# Shaping a minibinder for ribosomal protein L18e

The target is 50S ribosomal protein L18e, a component of the large ribosomal subunit, from a Candidatus Bathyarchaeota archaeon.

The target sequence, which may cover just one domain: MSRSPELRSRAARKVLLAVEESAKHSRFWKSVEEILSKSRSRRAEVNIGKIARLTKPGDKIVVPGKVLGGGSIKHAVTVAALSFSSTALNKLRAAGCNVMQIDEFAKVEPKGSGVKIIV

The starting binder, a helical protein of 69 residues: SDEREAARVIREVKRKAKAPWEQYNAVRNFLRENPHEIGAMARQTSRMKMSPKMRKALNYAVERVAAEQ

Predicted structure:
């Protein structure tokens, strides 16, 4: 069954276009592009607790989907995602995290060096 | 003044944030909270000494928040 290669909302399309540009010159961003091209039903929904368990202070991560507010995090990471719940934003900011949209991160870190994908 | 505040923020960001994504995030957040500073930030980013990578990140932050207005 073929899944849509494009995101459906205007905001999601903007993200995919930015990722496609970085993917031309980055294997990391190509991997992100491929995940984002899958249907919405396969996009990640990742709680803060999972991010906390899988990261160390200073890590950079991309969630190709939504970050949810379940759990807690006590160390600072850089997190880029398609969206964040308000609870997730509050908790990430309280821990000193750098929080941004995937298109923002692709622009300021086009190589994706050292960046983890969390699903 | 707007110019002095923008310059203060740039100096603080330069001291505290080493990576382009950190510099971007800090200035974007400041401008979202203080949209009247967008013009001054653009001018100070153009005028003050900083690395090419930092200047690019700050210019992008200005552009991003200006587009949100």
């Amino acid at each position: 069954m073929s899944r849509s290669p494009e995101l459906r909302s205007r905001a999601a399309r903007k993200v995919l276009l930015a990722v496609e540009e970085s993917a031309k010159h980055s294997r990391f961003w190509k991997s992100v592009e491929e995940i984002l091209s899958k249907s919405r039903s396969r996009r990640a929904e990742v709680n803060i607790g999972k991010i906390a368990r899988l990261t160390k202070p200073g890590d950079k991560i991309v969630v190709p989907g939504k970050v949810l507010g379940g759990g807690s995090i006590k160390h600072a990471v850089t997190v880029a995602a398609l969206s964040f719940s308000s609870t997730a934003l509050n908790k990430l900011r309280a821990a000193g995290c750098n929080v941004m949209q995937i298109d923002e991160f692709a622009k300021v870190e086009p190589k994706g060096s050292g960046v983890k994908i969390i699903v | 003044s707007d110019e002095r505040e923008a310059a203060r923020v740039i100096r603080e960001v330069k001291r505290k944030a080493k990576a382009p994504w950190e510099q971007y995030n800090a200035v974007r957040n400041f401008l979202r909270e203080n949209p009247h500073e967008i013009g001054a930030m653009a001018r100070q980013t153009s005028r003050m000494k900083m690395s090419p990578k930092m200047r690019k990140a700050l210019n992008y932050a200005v552009e991003r928040v200006a587009a949100e207005q």

The site on the target spans strand residues K60, T78 and N98 to Q101, helix residues K14, D103, E104, F105, K107 and V108, and loop residues G58 and E109. The binder meets it with W21, Y24, N25 and R28 from helix 2, and Y60 and R64 from helix 4.

Every structure and every effect on binding described here is computed, not measured. Each mutant is built from, and compared with, the best design so far, called the template.

## 1. E22A

What happens when E22A shortens a glutamate on the binder's helix 2? Computed binding goes down. E22 only grazes the target's N98, yet with alanine there the model finds no reliable placement for the binder. So faint a contact does not explain the loss. The starting design remains the template.

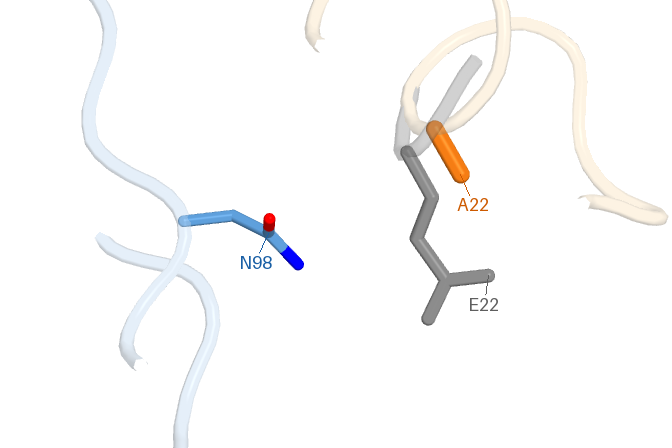
E22A near the target's N98, with the old side chain in gray, the new one in orange and target residues in blue. Dashes in these pictures mark polar contacts in a single prediction; the text counts only contacts that most of the models share.

## 2. N25S+E37V+T45V

How does the binder fare with N25S+E37V+T45V, one replacement on helix 2 and two on helix 3? It is far more likely to bind, by the model. N25 hydrogen-bonds to the target's N98 and rests against N98 and M100. The shorter S25 keeps its hydrogen bond and packing with N98 but leaves M100, which the binder's Y24 now reaches. Positions 37 and 45 make no lasting contact with the target before or after.

Serine may leave room for the tyrosine to settle against the methionine, but the valines could also act through the binder's fold, so no single replacement can take the credit. All three enter the template.

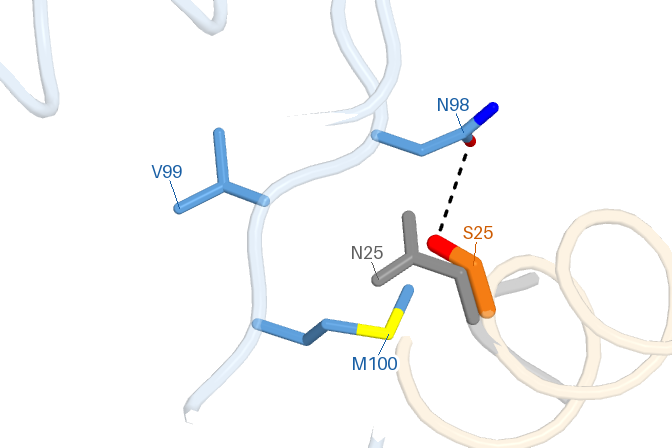
N25S beside the target's N98, V99 and M100.

## 3. P20M+R28H+R64Y

Next comes P20M+R28H+R64Y: what is its effect? This mutant is expected to be a much weaker binder, and it has no dependable docked position. In the template, the binder's R28 hydrogen-bonds to the backbone of the target's V99 and forms a salt bridge with E104. R64 pairs with the target's D103 and E104, while P20 just brushes V108.

Histidine is shorter than arginine and mostly neutral, and tyrosine is uncharged. Losing both positive charges opposite an acidic patch is a plausible cause, though the three effects cannot be separated. The template stands.

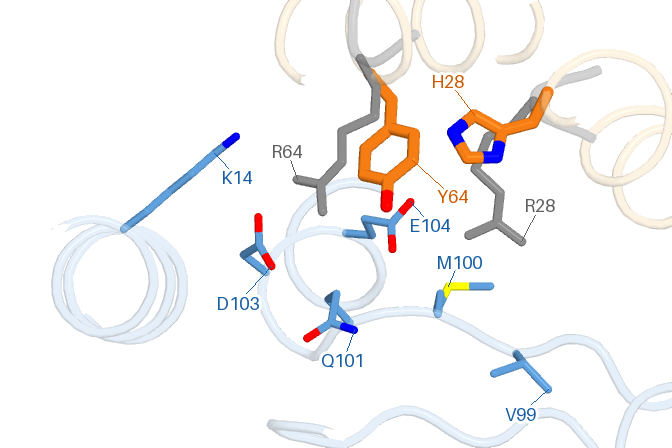
R64Y and R28H laid onto the earlier design's pose, with the target's K14, V99, M100, Q101, D103 and E104.

## 4. S46G

Does S46G, on the binder's helix 3, make a difference? Computed binding stays about the same. Neither serine nor glycine has a steady contact with the target here. The binder's R64 no longer sits close to the like charge of the target's K14, but that brings no evident benefit, and S46 is kept.

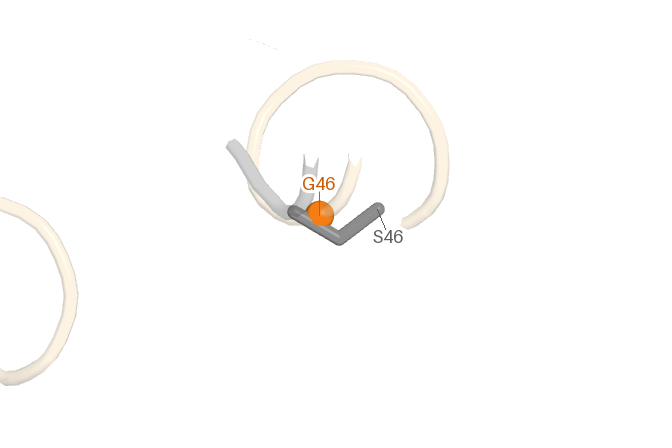
S46G, with no target residue close enough to be drawn.

## 5. Y24R+R28K+R64A

Where does Y24R+R28K+R64A leave the design? By the model, it is far less likely to bind, and no trustworthy arrangement of the complex emerges. The binder's Y24 lies against the target's M100, E104 and V108 and hydrogen-bonds to E104, which also receives salt bridges from R28 and R64.

Arginine at 24 lacks the aromatic ring, lysine at 28 offers fewer hydrogen-bonding groups, and alanine at 64 has neither reach nor charge. Together they probably dismantle the network around E104. The template is unchanged.

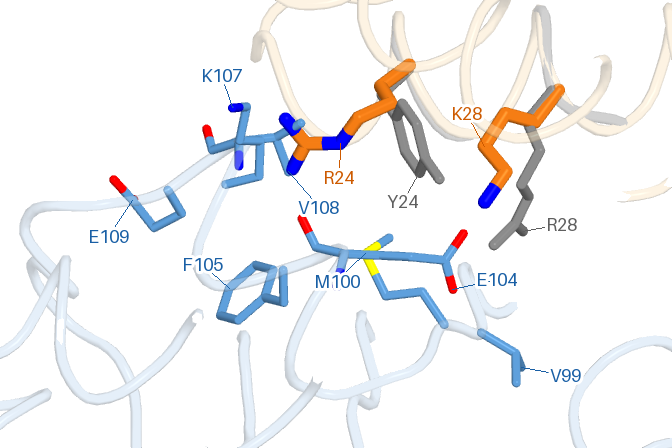
Y24R and R28K laid onto the earlier design's pose, among the target's V99, M100, E104, F105, K107, V108 and E109.

## 6. Y60A

What does Y60A do on the binder's helix 4? Computed binding drops sharply. The tyrosine lies against the target's E104 and K107, whereas alanine hardly reaches even K107. Charged side chains have nonpolar stems that an aromatic ring can cover, and losing that cover is the likely cost. Y60 stays.

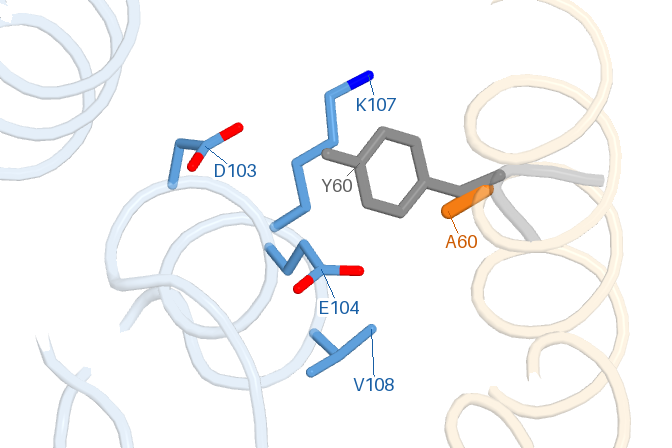
Y60A facing the target's D103, E104, K107 and V108.

## 7. R64H

And what of R64H on its own? The model expects a far weaker binder and cannot place it with confidence. The binder's R64 forms salt bridges with the target's D103 and E104 and packs against E104, despite the positive K14 nearby. Histidine probably lacks the length and steady charge to do the same. Every mutant so far that gives up this arginine fares badly, and this one isolates the position. R64 is retained.

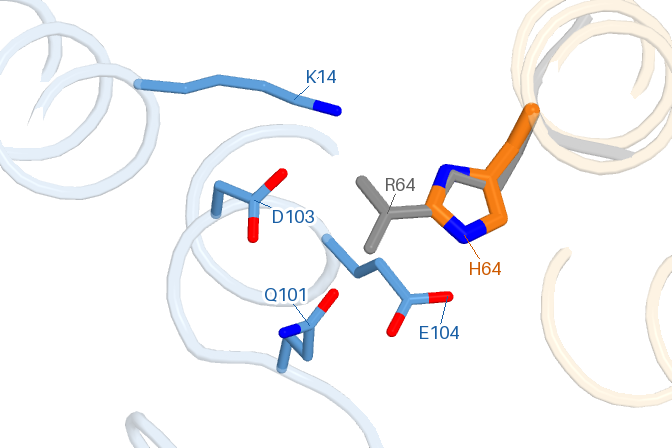
R64H with the target's K14, Q101, D103 and E104.

## 8. A57N

How does A57N, on helix 4, affect the design? It is less likely to bind, by the model. The binder's A57 has no stable target contact, and asparagine only skims the target's V108. The binder's P20 gains packing on V108, but Y24 loses M100 and S25 no longer packs against N98. A larger, polar group beside the valine may nudge the binder away from the target's strand. Alanine remains in the template.

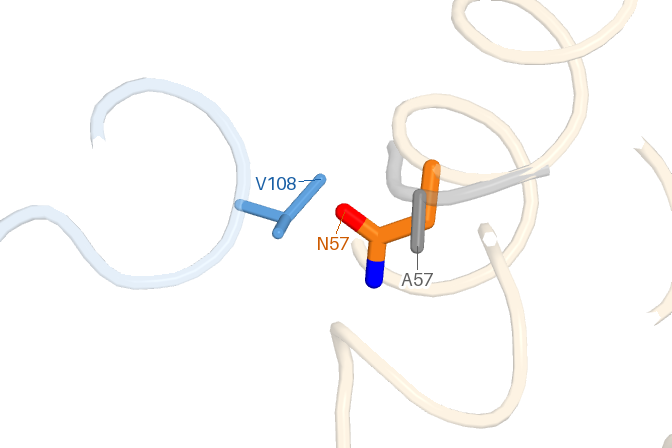
A57N next to the target's V108.

## 9. W21S

What follows when W21S exchanges a large ring on helix 2 for a small polar group? Computed binding goes up greatly. The binder's W21 spreads over the target's K60, T78, F105, V108 and E109. Serine keeps the packing with F105 and E109, and hydrogen-bonds to E109 through both side chain and backbone. Meanwhile the binder's P20 settles onto V108 and E109, and A57 onto V108.

The tryptophan, for all its contacts, may have been propping the surfaces apart, with serine allowing a closer fit. W21S joins the template.

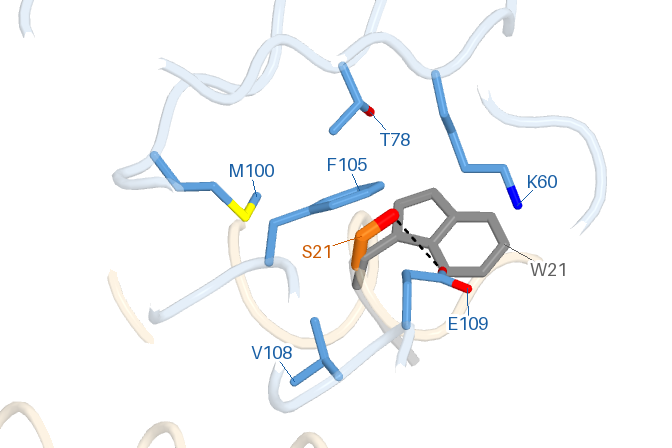
W21S among the target's K60, T78, M100, F105, V108 and E109.

## 10. S21P

With S21P at the same position, what changes? The mutant is expected to be a weaker binder. Proline packs against the target's F105 and V108, but the hydrogen bonds to E109 are gone. The binder's P20 also loses its packing on V108 and E109, and A57 comes off V108. Proline has neither a hydroxyl nor a backbone NH to donate, which suggests that small size alone is not enough. S21 stays.

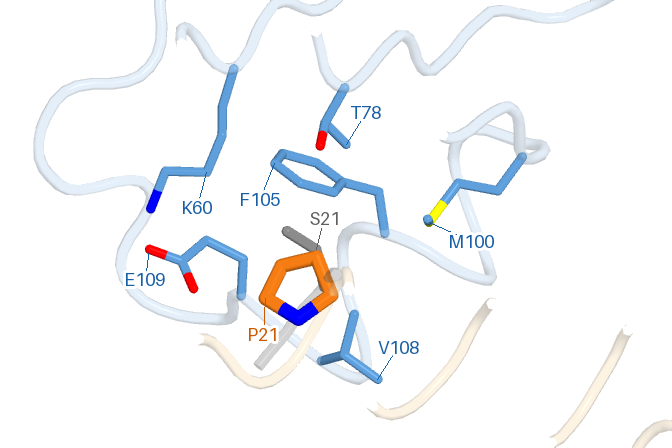
S21P with the target's K60, T78, M100, F105, V108 and E109.

## 11. A57L

The binder's A57 now touches the target's V108, so what does A57L do? Computed binding falls steeply. Leucine still packs on V108, and the binder's Y60 gains contact there too. However, P20 loses its packing on V108 and E109, and S21 loses its backbone hydrogen bond to E109.

Since both polar asparagine and nonpolar leucine do worse than alanine, bulk is the likely problem, with extra volume on helix 4 disturbing the fit of helix 2. The template keeps A57.

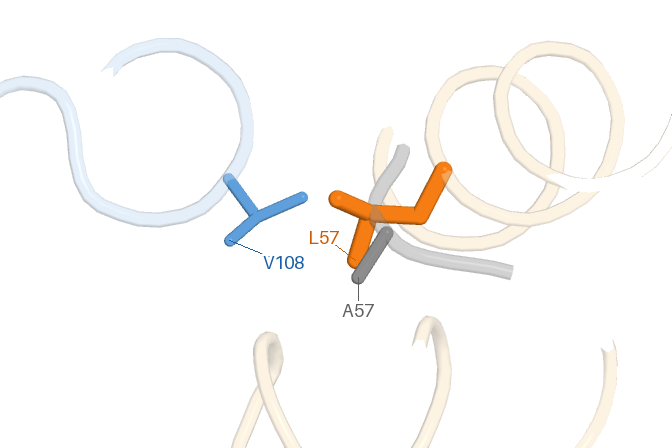
A57L against the target's V108.

## 12. P20I

How is P20I received on helix 2? By the model, this mutant is much less likely to bind. The binder's P20 sits against the target's V108 and E109, which isoleucine barely meets. Both of the binder's hydrogen bonds from S21 to E109 disappear, along with A57's packing on V108. Proline's compact, rigid ring may position the neighboring serine in a way that another nonpolar side chain does not. P20 is kept.

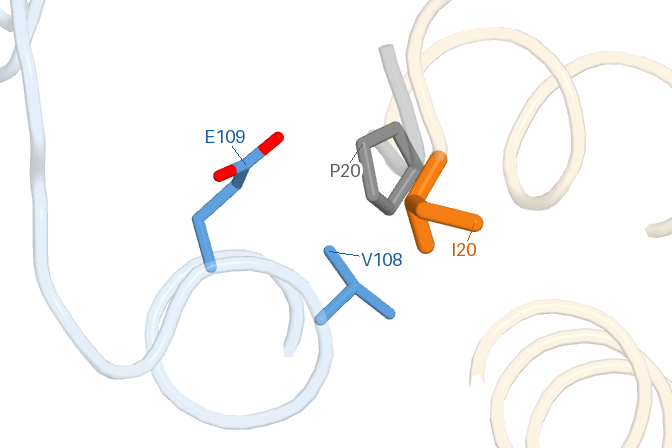
P20I beside the target's V108 and E109.

## 13. S21K

What if S21K puts a positive charge near the target's E109? A far weaker binder is expected, with no convincing docked structure. A salt bridge looks possible on paper, but lysine is much longer than the serine that fits against F105 and E109, and the target's positive K60 is also close. Crowding or repulsion could be responsible, though without a reliable structure neither can be confirmed. The template is unchanged.

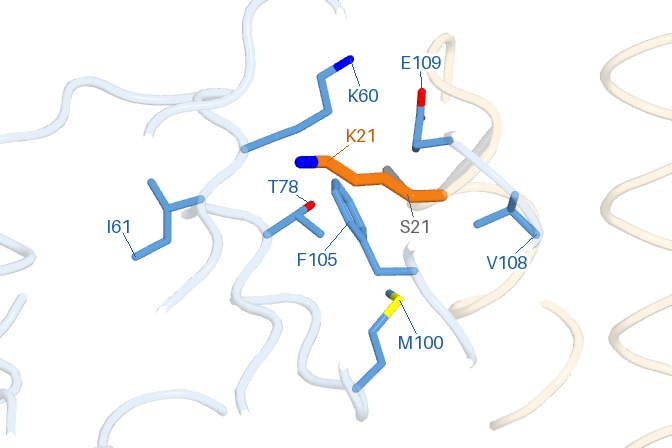
S21K laid onto the earlier design's pose, with the target's K60, I61, T78, M100, F105, V108 and E109.

## 14. P20R+E22M+S25L

How do three replacements along helix 2, P20R+E22M+S25L, play out? Computed binding goes far down. The binder's R20 packs on the target's V108 and P110, where proline met V108 and E109. M22, like the glutamate before it, only grazes the target. L25 packs against N98 and M100 but cannot make serine's hydrogen bond to N98.

The binder's S21 also loses its packing on F105 and its backbone hydrogen bond to E109, and A57 leaves V108. The new packing apparently does not repay these losses, though the blame cannot be divided. None of the three is adopted.

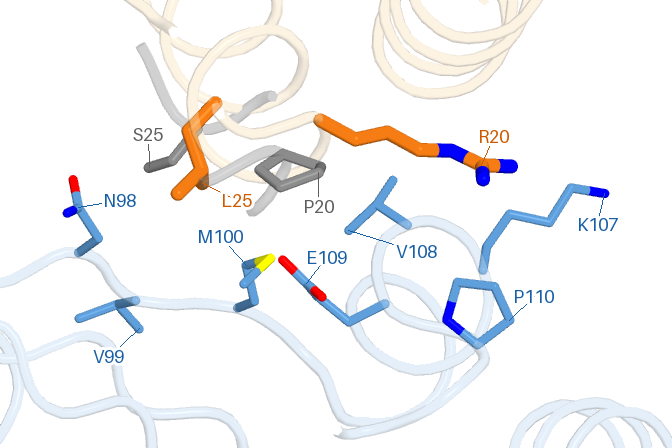
S25L and P20R with the target's N98, V99, M100, K107, V108, E109 and P110.

## 15. P20E

What is the result of P20E? The mutant is less likely to bind, by the model. Proline's packing on the target's V108 and E109 gives way to a negative charge close to E109, and the binder's A57 loses V108. Repulsion probably contributes, but uncharged isoleucine fares badly here too, so losing proline's shape may matter in itself. The template retains P20.

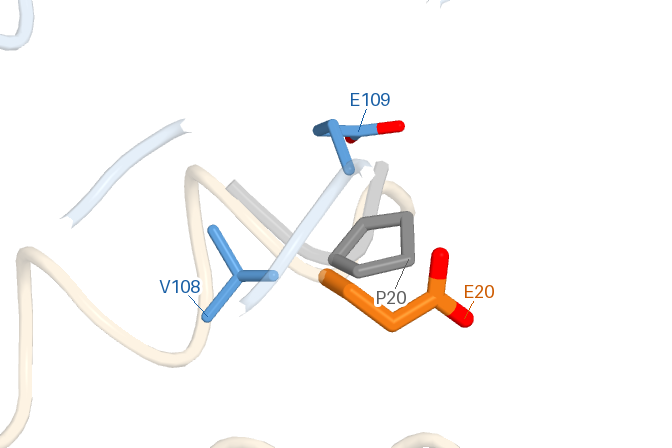
P20E near the target's V108 and E109.

## 16. E22F

What does an aromatic ring do at the rim of the interface, as in E22F? Computed binding declines heavily. The binder's E22 lightly touches the target's G58, T78 and N98. Phenylalanine packs against N98, and the binder's S21 gains a backbone hydrogen bond to that residue. But S21 loses its backbone bond to E109, and P20 no longer packs on V108 or E109.

The helix seems to be drawn toward N98 at the expense of E109. Since alanine is also worse here, the glutamate may contribute something its light contacts do not reveal. E22 stays.

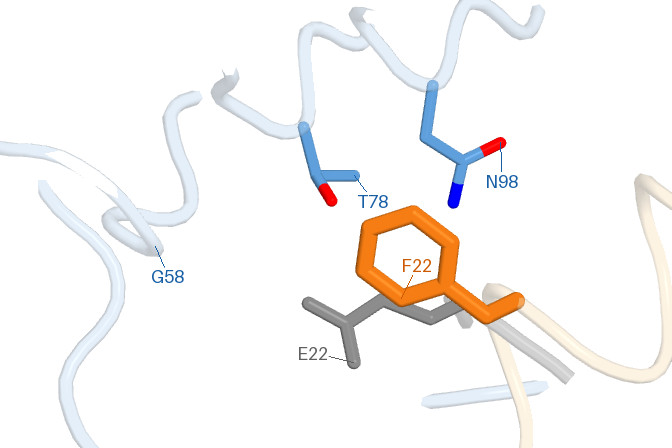
E22F facing the target's G58, T78 and N98.

## 17. A19Y+R28K+A57G

What comes of A19Y+R28K+A57G? The design is expected to be a much weaker binder. In a binder loop, Y19 packs on the target's K60, which alanine only brushes. K28 keeps the salt bridge with E104 but lacks arginine's hydrogen bond to the V99 backbone. G57 hardly touches V108, and the binder's P20 loses its packing there too.

Lysine thus preserves the charge but only part of arginine's role, while glycine removes a useful methyl group and tends to loosen helices. Any of the three replacements could contribute, and the template stands.

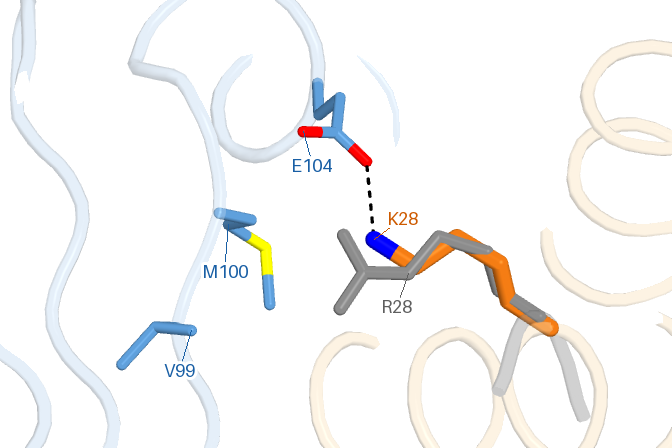
R28K with the target's V99, M100 and E104.

## 18. S21D

How does a negative charge fare at position 21, with S21D? Computed binding goes down. The binder's aspartate packs on the target's K60 and F105, forms a salt bridge with K60 and hydrogen-bonds to T78. The binder's E22 pairs with K60 as well.

Against these gains, D21 puts a like charge beside E109 where serine made hydrogen bonds, and the packing of the binder's P20 and A57 is lost. The fit around V108 and E109 appears to be worth more than the new bonds to K60 and T78. S21 is kept.

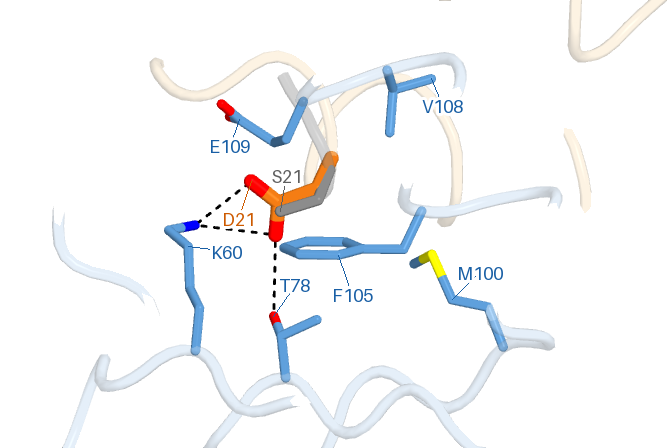
S21D among the target's K60, T78, M100, F105, V108 and E109.

## What the target wants from a binder

The best design is mutant 9, which carries W21S+N25S+E37V+T45V. It is predicted to be a far stronger binder than the starting design, and its interface is modelled with confidence.

Its sequence: SDEREAARVIREVKRKAKAPSEQYSAVRNFLRENPHVIGAMARQVSRMKMSPKMRKALNYAVERVAAEQ

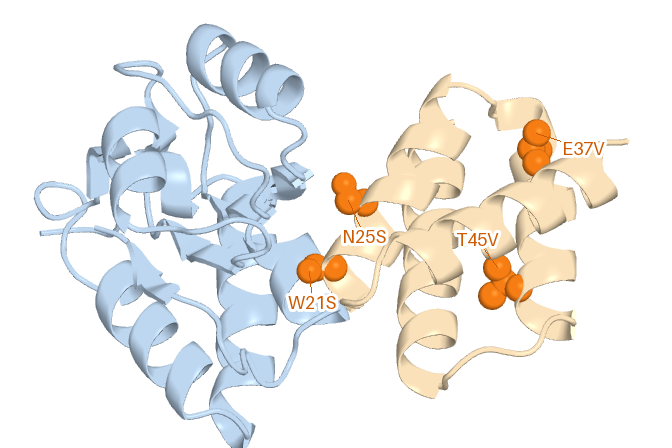
The whole final complex, with the target in pale blue, the binder in pale orange and the side chains that differ from the start as orange spheres.

At the target's acidic D103 and E104, the predictions favor long, positive side chains. The binder's R64 pairs with both, and R28 links E104 to the V99 backbone, though R28 is only ever replaced alongside other residues. Aromatic rings complete this region, with the binder's Y60 covering E104 and K107, and Y24 lying on M100, E104 and V108 while hydrogen-bonding to E104.

Around the target's F105, V108 and E109, the predictions favor small residues and a close fit: proline at binder position 20, a neutral, hydrogen-bonding serine at 21 and alanine at 57. At the target's N98, the binder's S25 supplies a hydrogen bond, although its benefit is not separated from that of V37 and V45, and glutamate is preferred at 22.

The predictions disfavor extra bulk at binder positions 21 and 57, an aromatic ring at 22, negative charge beside the target's E109, and the loss of the binder's P20, Y60 or R64. Above all, they disfavor new contacts that come at the cost of the close fit against V108 and E109.